A phenylalanine lining a hydrophobic pocket marks this site on a peptidyl-prolyl cis-trans isomerase from Gammaproteobacteria. The binder is an antibody Fv. Every structure and outcome here is computed, and none comes from an assay.

Target: MSEYRIDEGMEVTLHFTLKLEDGTVVDSTRDKEPATFQVGDGNLPPGFERPLEGMTGGESGSFEITPEHGFGQHNPQNVQMLSRDDFAEIEPEIGTVMSFADPAGGELPGVIVAINERQVEVDFNHPLAGRTLTFEVEVLDVKPAHTH

Starting design: VH: EVQLQESGPSLVKPSQTLSLTCSVTGDSILSNPQSWIRKFPGNKLEYMGYIYLLIHTDYHPSLKSRISITRDTSKNQYYLQLNSVTTEDTATYYCASFIFIVWGAGTTVTVSS VL: DIVLTQSPATLSVTPGDSVSLSCRASQSVRSRFHWYQQKSHESPRLLIKYASTLASGIPSRFSGSGSGTDFTLSINSVETEDFGMYFCQQDDDDLITFGGGTKLEIK

Numbering runs sequentially along each chain. Binder residues are marked heavy or light, and the rest are the target's. That phenylalanine, F16, meets heavy L54 and heavy I55 of CDR-H2, while the light chain covers a second patch, from E89 to E107. Each mutant builds on the best design so far.

Q: What does heavy F98W + heavy I101N + light A55N do to affinity?

A: It sharply reduces predicted affinity. Beforehand, heavy I101 in CDR-H3 rests against E107, light A55 grazes it, and heavy F98 has no steady partner. The mutant cannot be placed reliably, so lost nonpolar packing is only a possible cause.

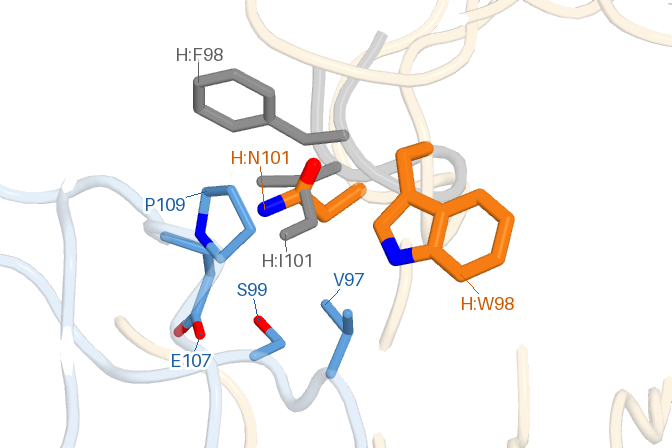
Heavy I101N + heavy F98W near V97, E107 and P109, with old side chains gray, new ones orange and target residues blue. Here and below, any dashes link polar atoms that lie close in one sampled model; some don't hold up in repeat predictions, and the text doesn't count them.

Q: How does heavy L54F + light R32P alter recognition?

A: Predicted recognition worsens, and no dependable pose emerges. Heavy L54 normally nestles among F16, L18, L44, P45, F48 and F135, while light R32 skims I90 and V97. The ring may crowd the pocket, or proline may distort CDR-L1.

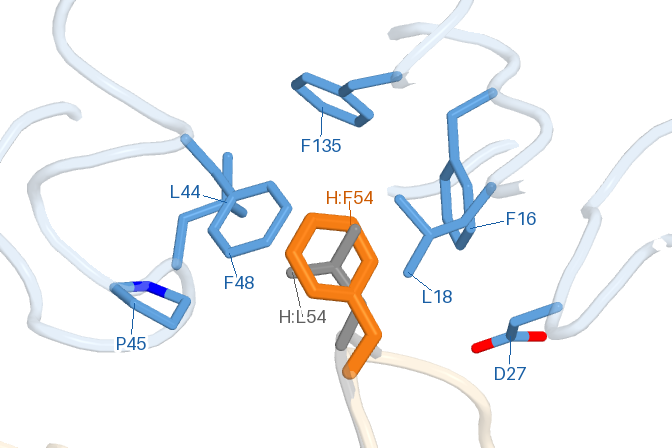
Heavy L54F among F16, L18, F48 and F135.

Q: Which way does binding move with heavy Q34N + heavy I55W + heavy H56M?

A: Upward in the prediction, and all three changes are kept. Heavy W55 retains F16, A35, F37 and L44, adds T29, T36 and N43, and hydrogen-bonds through its backbone to D27 and K32. Heavy M56 trades histidine's contacts with that charged pair for a backbone bond to D27, and heavy N34 has no steady partner. The broad indole plausibly covers the pocket's rim better, though its effect is not isolated.

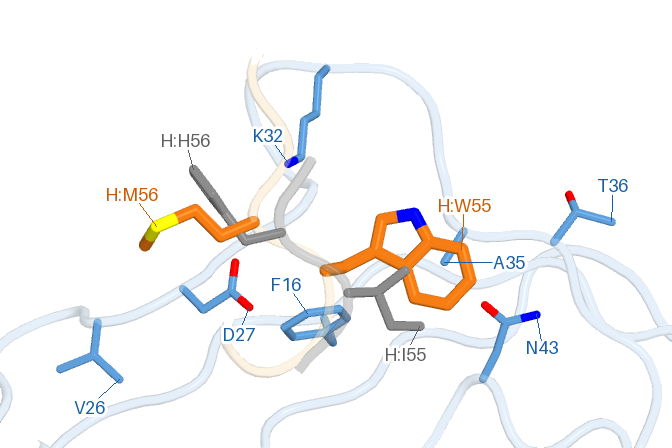
Heavy I55W + heavy H56M beside F16, D27, K32 and T36.

Q: Does heavy T57P + light K49T match, exceed or fall short of the best design so far?

A: Its predicted binding falls far short, with no trustworthy pose. Heavy T57 only brushes K32, but light K49, in the framework, bonds to the S99 backbone and forms a salt bridge with E107. Short, neutral threonine probably cannot substitute, and proline may also strain CDR-H2.

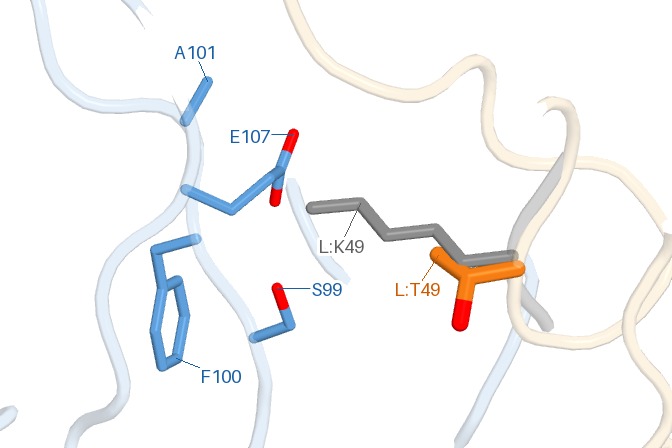
Light K49T laid onto the earlier pose, near S99 and E107.

Q: Is heavy I99P + heavy F100Y harmful or helpful?

A: Helpful, the prediction says, and both changes stay. Neither original residue steadily touches the target. Heavy P99 now lies against S99, while heavy Y100 remains unengaged. Proline may stiffen CDR-H3 usefully, but either change could be responsible.

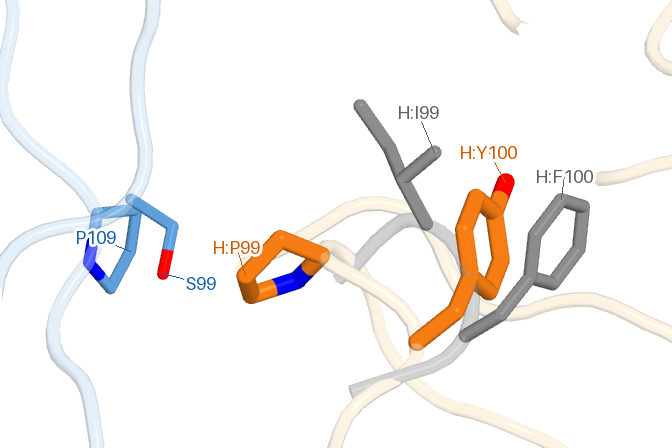
Heavy I99P + heavy F100Y near S99 and P109.

Q: Does heavy Y52F + light S52T gain or lose affinity?

A: Neither: predicted affinity is about level, and the changes are not kept. Without its hydroxyl, heavy F52 settles against P127, while light T52 loses serine's hydrogen bond to E89. The effects may cancel, or both may be small.

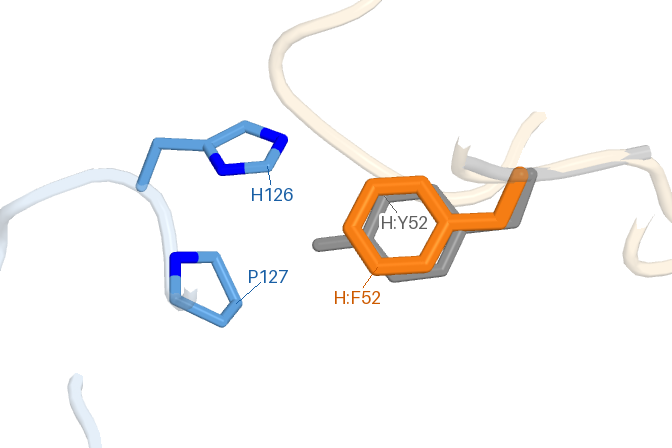
Heavy Y52F beside H126 and P127.

Q: What happens to affinity with heavy L54F + light S56T?

A: Predicted affinity drops steeply. Heavy F54 reaches L44 and F71 but loses F135 and the backbone bond that leucine by now makes to D27. Heavy W55 leaves T29 and T36, and heavy L30 leaves P45, suggesting that the ring displaces its neighbours. Light T56 also gives up serine's hold on G106.

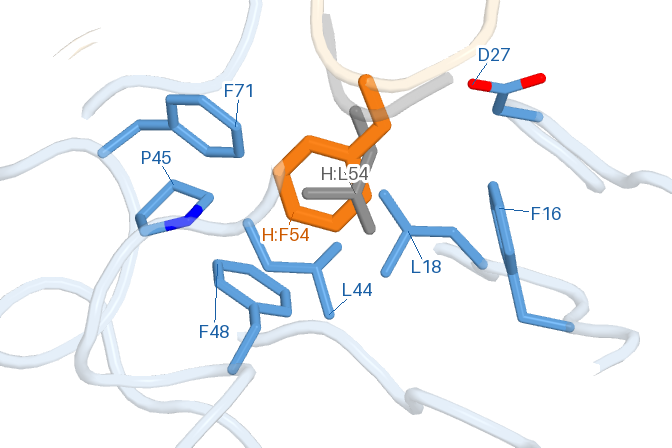
Heavy L54F among F16, L44, F48 and F71.

Q: How does recognition respond to heavy T57S + light K49Y?

A: Modelled recognition becomes much worse. Heavy S57 brushes K32 as threonine does. Light Y49 leans on S99 but forfeits lysine's hydrogen bond and E107 salt bridge. The binder shifts, and light Y50 and light S56 lose their bonds to the target backbone, so lysine seems to anchor this patch.

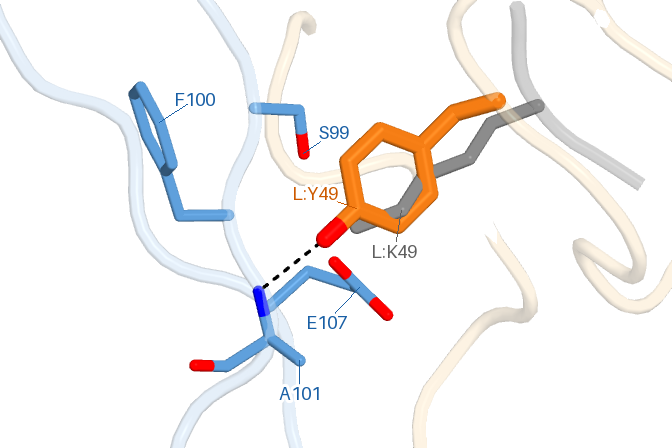
Light K49Y near S99, F100 and E107.

Q: In which direction does heavy L30K + heavy P99H take binding?

A: Far downward, as computed. Heavy K30 in CDR-H1 keeps its backbone bond to H126 but loses leucine's packing against P45. Heavy H99 meets V97 and P109 instead of S99. A charge may suit the nonpolar P45 poorly, or CDR-H3 may miss its proline.

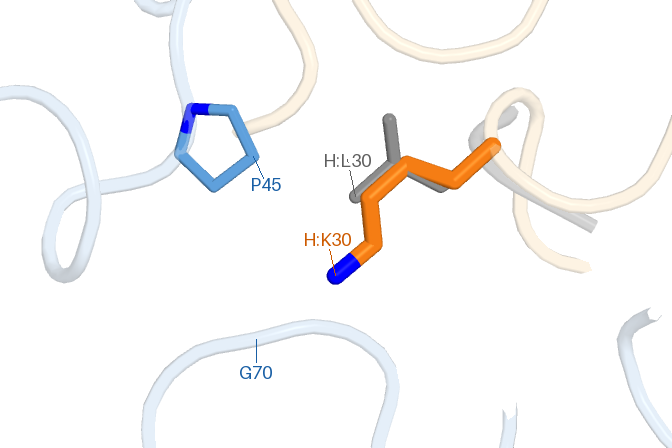
Heavy L30K near P45 and G70.

Q: Does heavy Y52S + light S52D equal, surpass or trail the best design so far?

A: It trails badly in predicted binding, and its placement is uncertain. Heavy Y52 only skims D27, H126 and P127, though its ring may support CDR-H2. Light S52 hydrogen-bonds to E89, which an aspartate could repel.

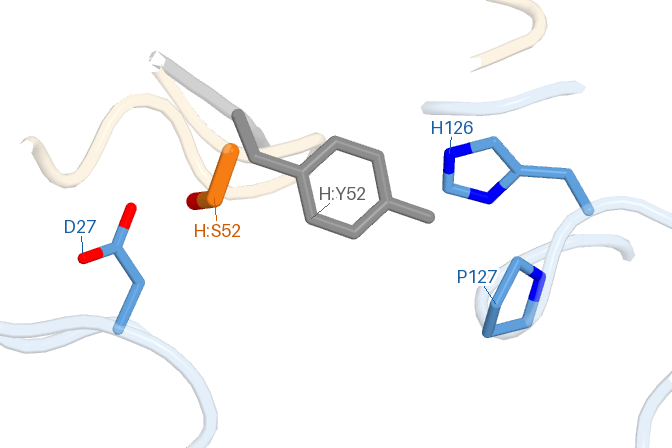
Heavy Y52S laid onto the earlier pose, near D27, H126 and P127.

Q: Does heavy W55H + heavy M56H + light K49T help or harm?

A: It is predicted to harm greatly, leaving no credible pose. Histidine probably covers less of the rim than heavy W55, and threonine cannot replace the salt bridge from light K49 to E107. Heavy M56H simply restores the starting residue beside D27.

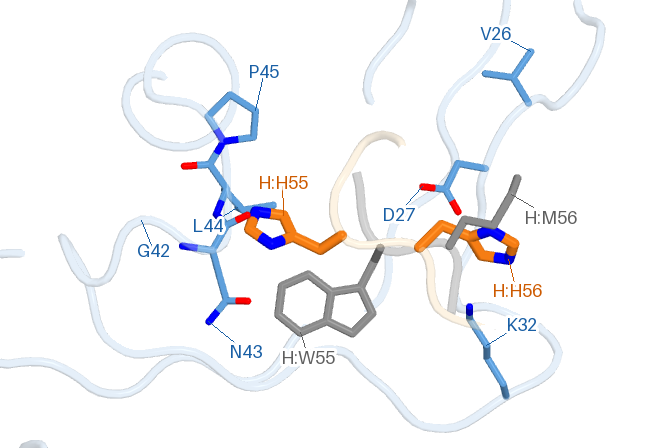
Heavy W55H + heavy M56H laid onto the earlier pose, near D27, K32 and N43.

Q: Is affinity gained or lost with heavy T57S + light Y50V?

A: Much predicted affinity is lost. Heavy S57 again just grazes K32. In CDR-L2, light V50 keeps I90 but lacks tyrosine's contact with M98 and bond to the S99 backbone, presumably for want of reach and a hydroxyl. CDR-H3 also loses packing against V97 and S99.

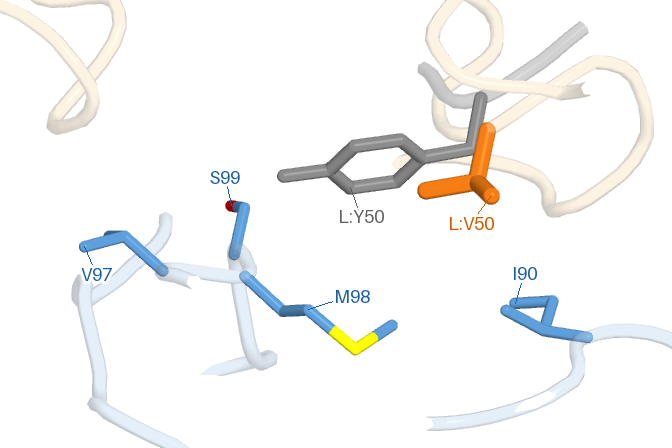
Light Y50V beside I90, M98 and S99.

Q: What does heavy W55G + light R30K do to affinity?

A: Computed affinity plunges, and no pose is convincing. Glycine removes the whole indole that spreads over F16, F37 and their neighbours. That seems the likelier cause, since lysine keeps the charge that light R30 pairs with E93.

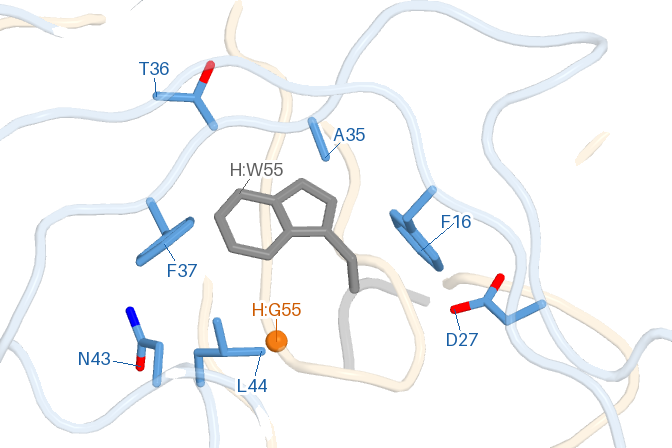
Heavy W55G near F16, A35, F37 and L44.

Q: How does heavy I101L + light T53M affect recognition?

A: Predicted recognition improves, and both changes are carried forward. Heavy L101 rests on E107 as isoleucine does, light M53 makes a faint new contact with D86, and heavy P99 leaves S99. These contacts do not explain the gain.

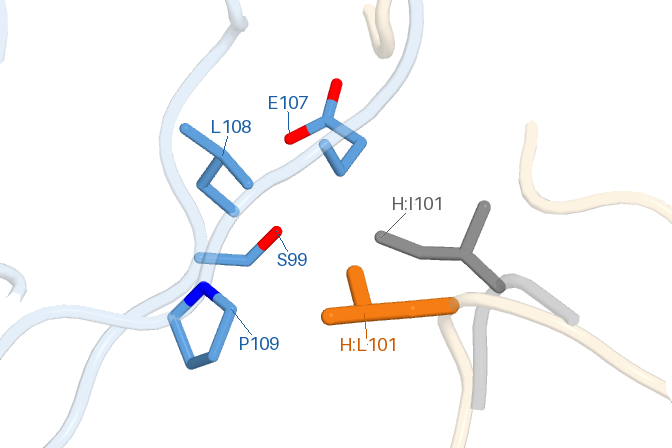
Heavy I101L near S99, E107 and P109.

Q: Which way does binding go with heavy L54Y + light Y50F + light A55V?

A: Steeply down in the prediction, with no reliable pose. Heavy Y54 would push a bulky, polar-tipped ring into leucine's greasy pocket. Light F50 lacks the hydroxyl that presumably bonds to S99, and light V55 adds bulk near E107. Any of these could contribute.

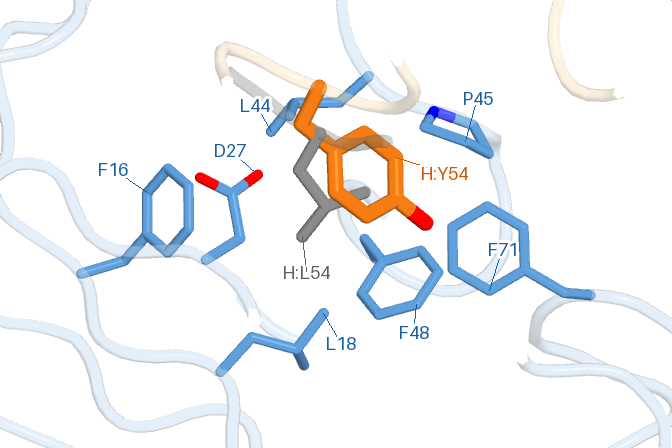
Heavy L54Y laid onto the earlier pose, among F16, L18, F48 and F71.

Q: Does heavy L54F + light R32K match, exceed or fall short of the best design so far?

A: Its modelled binding falls far short. Light K32 loses only a glancing touch on V97. Heavy F54 keeps leucine's packing partners and adds L44 and F71, yet its D27 bond disappears and heavy W55 again leaves T29 and T36. A fuller pocket apparently comes at the rim's expense.

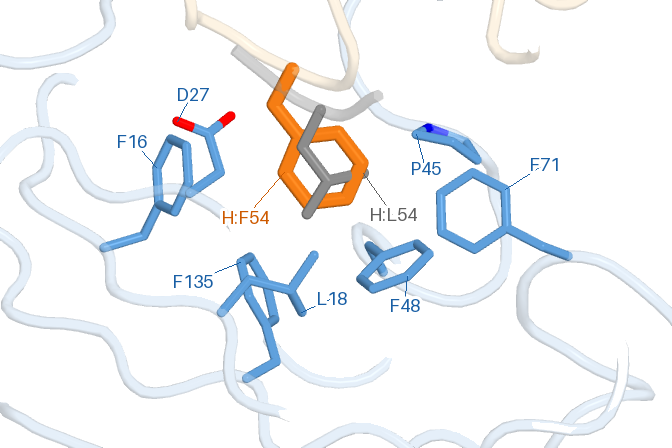
Heavy L54F among F16, F48, F71 and F135.

The best design overall carries heavy Q34N + heavy I55W + heavy H56M + heavy I99P + heavy F100Y + heavy I101L + light T53M, and is predicted to bind far better than the start.

Final design: VH: EVQLQESGPSLVKPSQTLSLTCSVTGDSILSNPNSWIRKFPGNKLEYMGYIYLLWMTDYHPSLKSRISITRDTSKNQYYLQLNSVTTEDTATYYCASFPYLVWGAGTTVTVSS VL: DIVLTQSPATLSVTPGDSVSLSCRASQSVRSRFHWYQQKSHESPRLLIKYASMLASGIPSRFSGSGSGTDFTLSINSVETEDFGMYFCQQDDDDLITFGGGTKLEIK

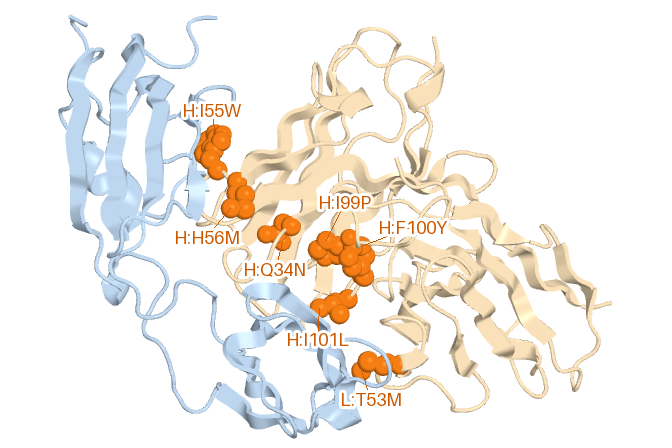
The whole final complex, with the target pale blue, the binder pale orange and side chains that differ from the start as orange spheres.

At the F16 pocket, the predictions favor leucine at heavy 54 and a broad tryptophan at heavy 55, with the loop's backbone bonded to D27 and K32. Nonpolar heavy L30 and heavy L53 flank them, while heavy R71 and heavy T73, both untested, bond to the backbone of N43 and G42.

On the second patch, they favor a long, positive side chain at light 49 for E107, tyrosine at light 50 for M98 and S99, and small, polar serine at light 56 for G106. Aliphatic heavy L101 lies against E107, and light R30 pairs with E93.

The changes to avoid appear to be aromatic rings at heavy 54, smaller residues at heavy 55 or light 50, and loss of the charge at light 49. Because every mutant combines changes, these preferences are inferences, firmest where different mutants agree.